A binder for this site on the ferric uptake regulation protein from Campylobacterota had to satisfy two kinds of surface at once. A helix presented charged and polar side chains, which are costly to remove from water without suitable partners. Nearby strands offered hydrophobic side chains and backbone groups available for hydrogen bonding.

Target sequence: MAYMNSNEIKEELNLKGIKNTKAKSILLHILKSSHAPKDVNTLYEACSKMTSVNLATVYRSLRQFNEKDIVQEFLGSDGVAQYEYIHQGAKSHPHFECETCHQVFCLGELKFEDALYFSNMAKQHKVNSINMTLRGVCDHCQENH

Starting antibody Fv: VH: DVQLKQSGPGLVQPSQSLSITCTVSGFSLTSYNVHWVRQSPGKGLEWLGVIFRNGNTRYNAAFISRLTISKDNSKSQVFFKMNSLQANDTGIYYCGRNVKHFKIDYWGQGTSVTVSS VL: DIQMTQTTSSLSASLGDRVTISCRASQDIGDRLNWYQQKPDGTVKLLIYYADDLASGVPSRFSGSGSGTDYSLTISNLEQEDIATYFCQQSGRAPFTFGGGTKLEIK

This is the structural model for those sequences.
Amino acid sequence: MAYMNSNEIKEELNLKGIKNTKAKSILLHILKSSHAPKDVNTLYEACSKMTSVNLATVYRSLRQFNEKDIVQEFLGSDGVAQYEYIHQGAKSHPHFECETCHQVFCLGELKFEDALYFSNMAKQHKVNSINMTLRGVCDHCQENH
Amino acid sequence: DVQLKQSGPGLVQPSQSLSITCTVSGFSLTSYNVHWVRQSPGKGLEWLGVIFRNGNTRYNAAFISRLTISKDNSKSQVFFKMNSLQANDTGIYYCGRNVKHFKIDYWGQGTSVTVSS
Amino acid sequence: DIQMTQTTSSLSASLGDRVTISCRASQDIGDRLNWYQQKPDGTVKLLIYYADDLASGVPSRFSGSGSGTDYSLTISNLEQEDIATYFCQQSGRAPFTFGGGTKLEIK
């Protein structure tokens, strides 16, 4: 788990007009450290390891984060919302979606050289963001054959 | 000015395919999701599926074998195709915009579809 | 799938009245409940999301309430333009199912 920078998290919540609470700060830290979208129960279990929190508080915090553009929503294979932190600026994180199990994996930020390659394909156009989804068969699903 | 304008056929024969194009303006398909909902006399409003801003799709399981949603971001168009229509597929088909809370904040005008035998 | 029930299919009221439309979910949906207005010409508009949040541009005479499985839409000071059918929709688990609708008429 990455370092929790309480000043950075406090500043981000304040910029979005969200009251700093221990539960919200920890939830935001968990979301920023996550490598894939997570459902509410997974986030609740992670929060509960770090502070006393109830499920309703996690639900309400995620509602507020979504309203304030801190997180975006996806649907899991079970039809339930999954949440992912929205990284700011021109950066985007490529995702991999397994076509067999429908799991979504965050692949991390594009390296500067790779982002430059895609930007150069736009010639003289300014590229403000790169949105990328890779689809195929994940390593787990490949093992089943 | 957010708008979703729909085109498509009004009369379809049984077992044929339905195709509807939802052309959007006032927002980018790279920033917003689009849902499809239909309204029929027998079943009222039904959620059919969604295409997310990143291109991923999710479908109502009742329709997944015959429904395809796709898009062209550069043309601001979302494509709805449903195969093997029957009489009970008669109704009004809507596209709708979404980004937060799985709420559909702007709806297309609807496409009336009649499946006659 | 989560079943949504609006037991009142039609309602008649006078201008200026306060009306309440009920919606029940077959299981707890965590306040993920939207209300939509469908005008007679077929146009659809979002009124309320997340049970009690008013959508942009919607008059304050509309309000939502409820939790768990029981939800309500309230229209105060009923106006002529409120002639419509009102639908609830759960957004807690796909498929995002709708209630059967409540048609509002003004005498």

Binder residues are labelled heavy or light, and all others belong to the target. Numbering runs sequentially along each chain. Every structure and effect on binding described here came from computation, and none was measured. Each round applied its swaps to the parent sequence, the best design up to that point.

## Round 1: light Asp52Ile and Phe96Ile

Light Asp52, in CDR-L2, formed a salt bridge with Arg63 on the target helix, while light Phe96, in CDR-L3, rested against Leu75 on a strand. Swapping both for isoleucine was predicted to make a much looser binder, and the parent sequence was kept.

The variant could not be placed reliably on the target. Either the lost charge pair or the smaller hydrophobic side chain could have been responsible.

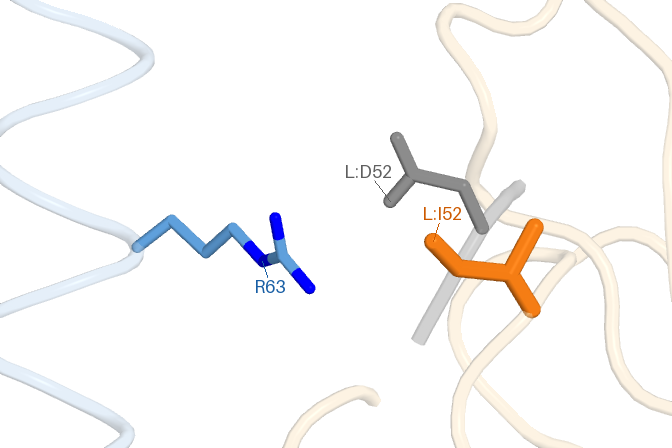
Light Asp52Ile is shown near target Arg63, with the old side chain gray, the new one orange and the target blue. The close-ups each come from a single predicted structure, whose polar contacts are dashed; some don't hold up in repeat predictions, and the text doesn't count them.

## Round 2: heavy Phe102Ile and light Tyr49Phe

Heavy Phe102, in CDR-H3, lay against Glu73, Leu75 and Ala81, and the framework residue light Tyr49 hydrogen-bonded to Glu67. The swaps to isoleucine and phenylalanine, respectively, seemed to hurt predicted binding badly and were dropped.

No dependable complex emerged. Branched isoleucine may have fitted poorly where a flat ring had been, but the simultaneous loss of the tyrosine hydroxyl prevented assigning blame.

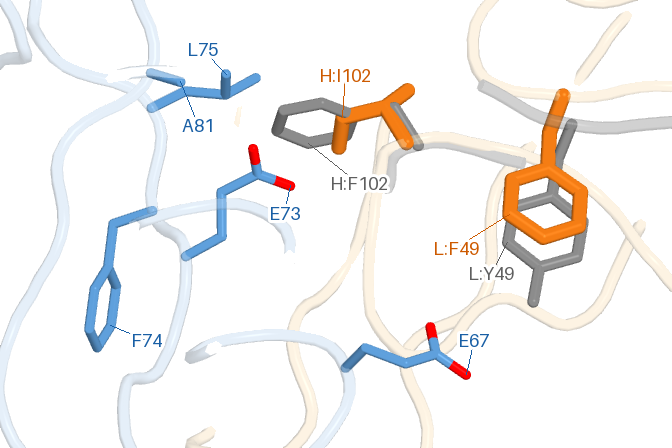
Heavy Phe102Ile and light Tyr49Phe are shown with target Glu67, Glu73, Leu75 and Ala81.

## Round 3: heavy Gly55Met

Heavy Gly55, in CDR-H2, had no lasting contact with the target. In the model, the methionine variant looked neither better nor worse than the parent sequence, so glycine stayed.

Methionine also found no consistent partner, and heavy Arg53 stopped packing against Gln72. The added hydrophobic bulk presumably had little to bury itself against.

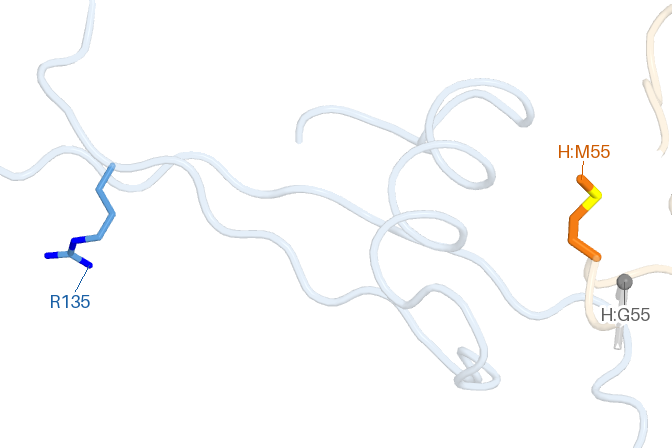
Heavy Gly55Met is shown with target Arg135.

## Round 4: heavy Asn54Tyr and Arg58Ile

In the same loop, heavy Asn54 touched Phe74, while heavy Arg58 lay against Leu75 and hydrogen-bonded to its backbone. With tyrosine and isoleucine in their places, the computed verdict was worse, and neither swap was kept.

Tyrosine only grazed Phe74, and isoleucine retained the Leu75 contact without the hydrogen bond. The binder shifted, losing packing between heavy Phe52 and Phe74, heavy Arg53 and Gln72, and light Arg93 and Gly79. The backbone bond may have held the loop in position, although the bulkier tyrosine could also have displaced it.

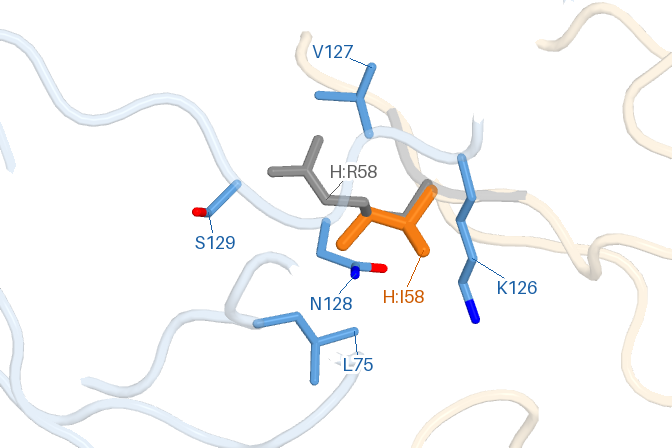
Heavy Arg58Ile is shown with target Leu75 and Lys126 through Ser129, with the old binder superimposed on the new pose.

## Round 5: heavy Asn56Phe

Heavy Asn56, also in CDR-H2, had no regular partner on the target. With phenylalanine there, predicted binding persisted essentially unchanged, and the swap was not adopted.

The ring reached Phe74, His95, Glu97, Val104 and Thr133. These contacts did not explain the neutral result, a reminder that touching more surface need not improve a design.

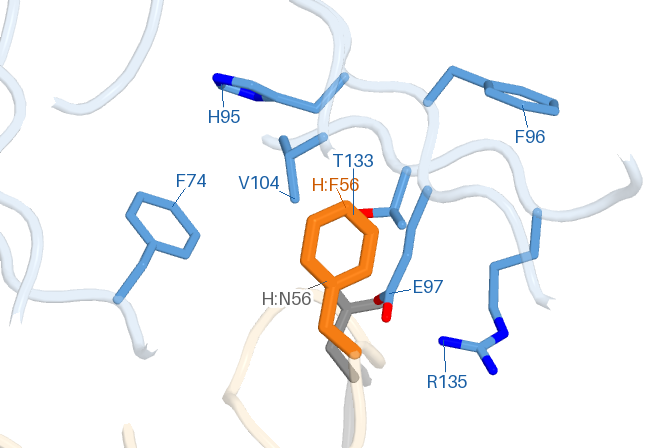
Heavy Asn56Phe is shown among target Phe74, His95, Glu97, Val104 and Thr133.

## Round 6: light Phe96Tyr

This swap added only a hydroxyl to light Phe96, the ring beside Leu75. The modelled grip on the target loosened sharply, so phenylalanine remained.

The variant had no well-defined binding position. The hydroxyl may have been crowded, or buried without a hydrogen-bonding partner. A need for a closely fitting nonpolar ring would also agree with round 1.

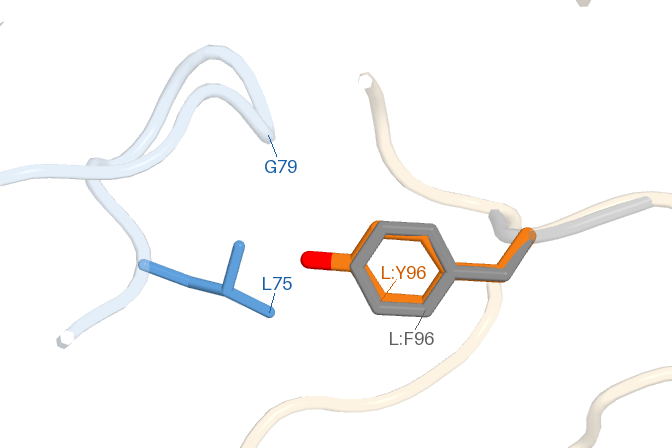
Light Phe96Tyr is shown with target Leu75 and Gly79, with the variant superimposed on the earlier pose.

## Round 7: heavy Phe52Tyr and Asn54Ser

Heavy Phe52, in CDR-H2, contacted Phe74 and Leu75, and heavy Asn54 also met Phe74. Swapping them for tyrosine and serine likely made a looser binder, according to the prediction, and both were discarded.

Tyrosine merely brushed Leu75, and serine scarcely reached Asn131. Heavy Asn56 gained a hydrogen bond to Thr133, while heavy Arg53 lost its packing against Gln72. Poorer coverage of the hydrophobic strand was a plausible cause, though neither swap was tested alone.

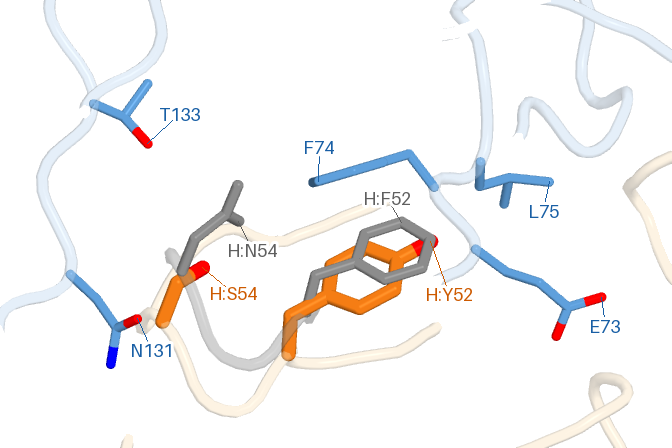
Heavy Phe52Tyr and Asn54Ser are shown with target Phe74, Leu75, Asn131 and Thr133.

## Round 8: heavy Phe102Asp

Aspartate replaced the heavy Phe102 ring that covered Glu73, Leu75 and Ala81. The change seemed to hurt computed binding severely and was rejected.

The model found no convincing arrangement. Aspartate probably both removed hydrophobic packing and brought a negative charge close to Glu73. This single swap supported the importance of the ring, which round 2 had only suggested.

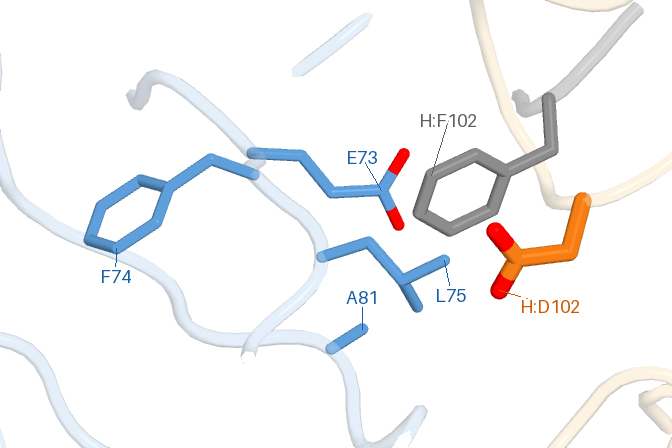
Heavy Phe102Asp is shown with target Glu73, Phe74, Leu75 and Ala81.

## Round 9: light Asp53Ser

Light Asp53, like its CDR-L2 neighbour light Asp52, formed a salt bridge with Arg63. The serine variant looked like a better binder in the prediction and became the parent sequence.

Serine still engaged Arg63, now through a hydrogen bond. With one carboxylate already serving that arginine, a second may have cost more in desolvation and repulsion than it returned.

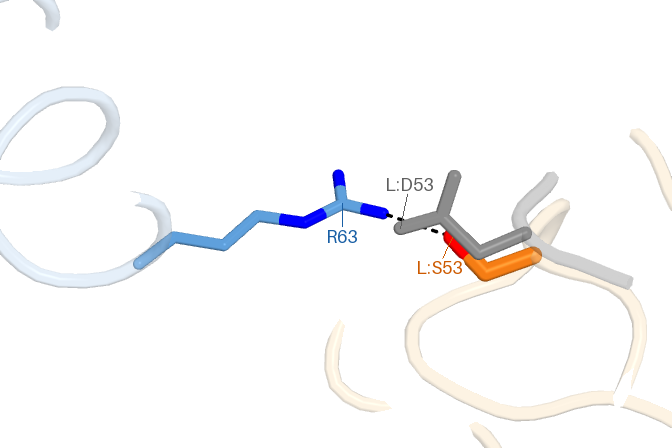
Light Asp53Ser is shown with target Arg63.

## Round 10: light Gly30Phe

Light Gly30, in CDR-L1, made no persistent contact with the target. For phenylalanine, the computed verdict was better, and the swap was carried forward alongside light Ser53.

The ring settled against Leu55 and Tyr59 on the helix, although heavy Asn54 lost its Phe74 contact. Covering this hydrophobic patch probably supplied the gain.

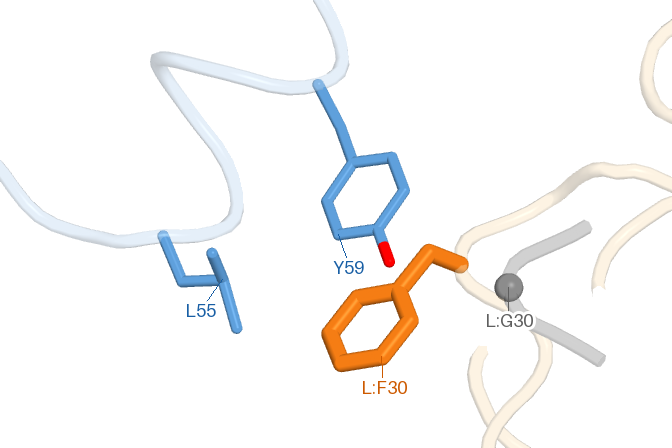
Light Gly30Phe is shown with target Leu55 and Tyr59.

## Round 11: heavy His101Phe

Heavy His101, in CDR-H3, lay against Arg63, Asn66 and Glu67, hydrogen-bonded to the latter two, and made backbone hydrogen bonds with Asn66 and Glu73. With phenylalanine, binding was expected to remain about the same, and the parent sequence stood.

The new ring preserved the packing and the Glu73 bond but gave up the other hydrogen bonds. Heavy Lys100 gained a bond to the Asn66 backbone, while heavy Arg58 lost a salt bridge with Glu97. Easier burial of a nonpolar ring may have offset the polar losses.

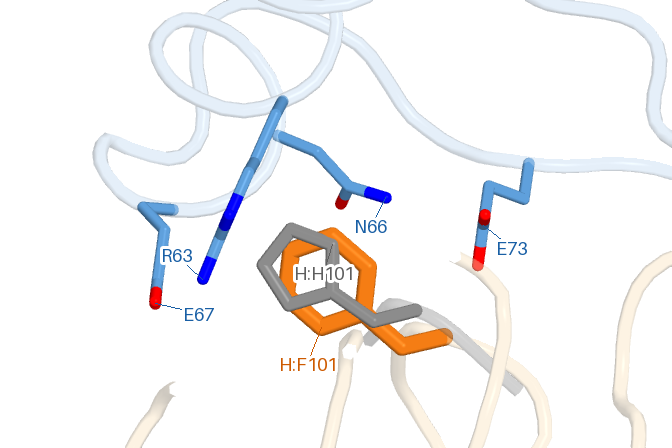
Heavy His101Phe is shown with target Arg63, Asn66, Glu67 and Glu73.

## Round 12: heavy Phe52Leu and His101Phe

Heavy His101, lying along the helix, again became phenylalanine, while leucine replaced heavy Phe52 beside Phe74 and Leu75. The predicted grip tightened, and both swaps entered the parent sequence.

Leucine touched only Leu75, and heavy Phe101 repeated its contacts from round 11. Heavy Lys100 moved its hydrogen bond from the backbone of Glu67 to that of Asn66, and light Tyr49 released Glu67. Light Arg32 lost its bond to Tyr83 and gained packing against Tyr59. Since heavy His101Phe alone had been neutral, the gain appeared to require leucine, by itself or in combination. Its smaller size may have let the interface settle differently.

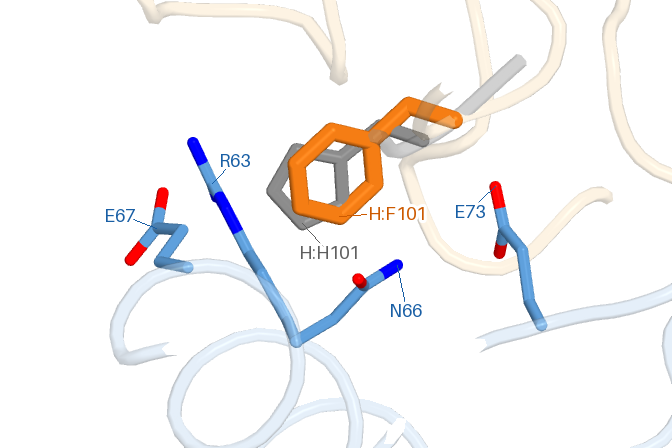
Heavy His101Phe is shown in the double variant with target Arg63, Asn66, Glu67 and Glu73.

## Round 13: heavy Leu52Tyr and light Arg32Glu

Heavy Leu52 touched Leu75, and light Arg32, in CDR-L1, both leaned on Tyr59 and hydrogen-bonded to it. Swapping them for tyrosine and glutamate was predicted to give a far looser binder, so neither was retained.

Tyrosine contacted Phe74 and Leu75 and bonded to the Leu75 backbone. Glutamate still touched Tyr59 but made no hydrogen bond to it. The binder shifted, and light Arg93 lost its bond to the Asp78 backbone. Charge reversal was a reasonable suspect, since light Arg32 had paired with Glu73 in the starting design, but heavy Tyr52 had also accompanied the decline in round 7.

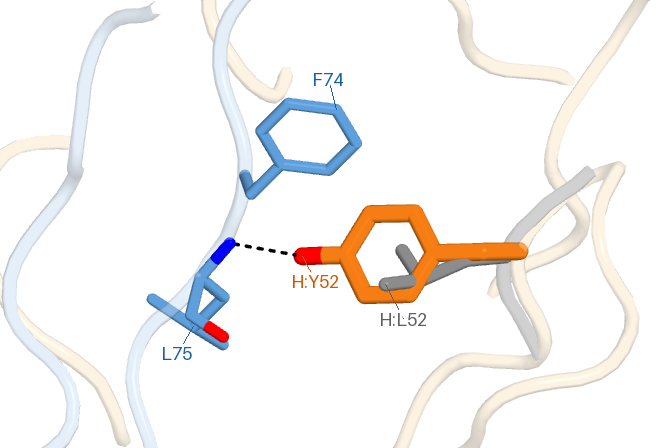
Heavy Leu52Tyr is shown with target Phe74 and Leu75, with the old binder superimposed on the new pose.

## Round 14: light Phe30Ser and Arg32Asn

Light Phe30 now covered Leu55, Ala56 and Tyr59, with light Arg32 also holding Tyr59. The swaps to serine and asparagine seemed to hurt modelled binding greatly, and the parent sequence was left intact.

No trustworthy placement was obtained. The shorter polar side chains probably left this part of the helix uncovered, though their separate effects remained unknown.

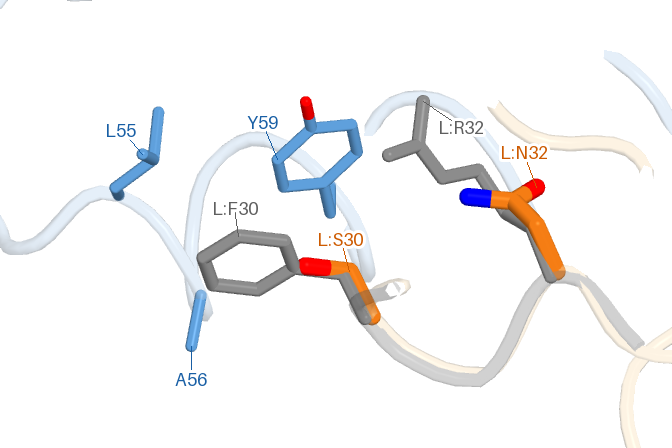
Light Phe30Ser and Arg32Asn are shown with target Leu55, Ala56 and Tyr59, with the variant superimposed on the earlier pose.

## What the predictions favored

The best design came from round 12 and was predicted to bind far better than the start. It carried heavy Phe52Leu and His101Phe with light Gly30Phe and Asp53Ser.

Final sequence: VH: DVQLKQSGPGLVQPSQSLSITCTVSGFSLTSYNVHWVRQSPGKGLEWLGVILRNGNTRYNAAFISRLTISKDNSKSQVFFKMNSLQANDTGIYYCGRNVKFFKIDYWGQGTSVTVSS VL: DIQMTQTTSSLSASLGDRVTISCRASQDIFDRLNWYQQKPDGTVKLLIYYADSLASGVPSRFSGSGSGTDYSLTISNLEQEDIATYFCQQSGRAPFTFGGGTKLEIK

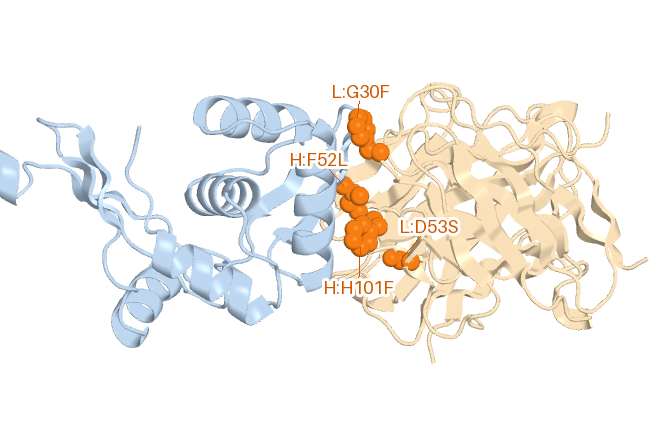
The final complex is shown with the target pale blue, the binder pale orange and the side chains that differ from the start as orange spheres.

Around target Leu75, the predictions favored nonpolar side chains: phenylalanine at heavy 102 and light 96, and leucine at heavy 52, tested only alongside heavy Phe101. Heavy Arg58, light Arg93 and light Ala94 bordered this cluster with hydrogen bonds to the target backbone.

Along the helix, they favored a hydrophobic ring at light 30, with arginine retained at light 32 against Tyr59. Arg63 was best served by light Asp52 beside a small, neutral hydrogen-bonding residue at light 53. Heavy 101 accepted either histidine or phenylalanine, next to the salt bridge between heavy Lys100 and Asp69.

Extra bulk at heavy 55 or 56 brought no predicted benefit. The clearest things to avoid were a hydroxyl on the light 96 ring and an acid at heavy 102. Paired swaps also cautioned, less directly, against tyrosine at heavy 52 and against giving up the arginines at heavy 58 and light 32.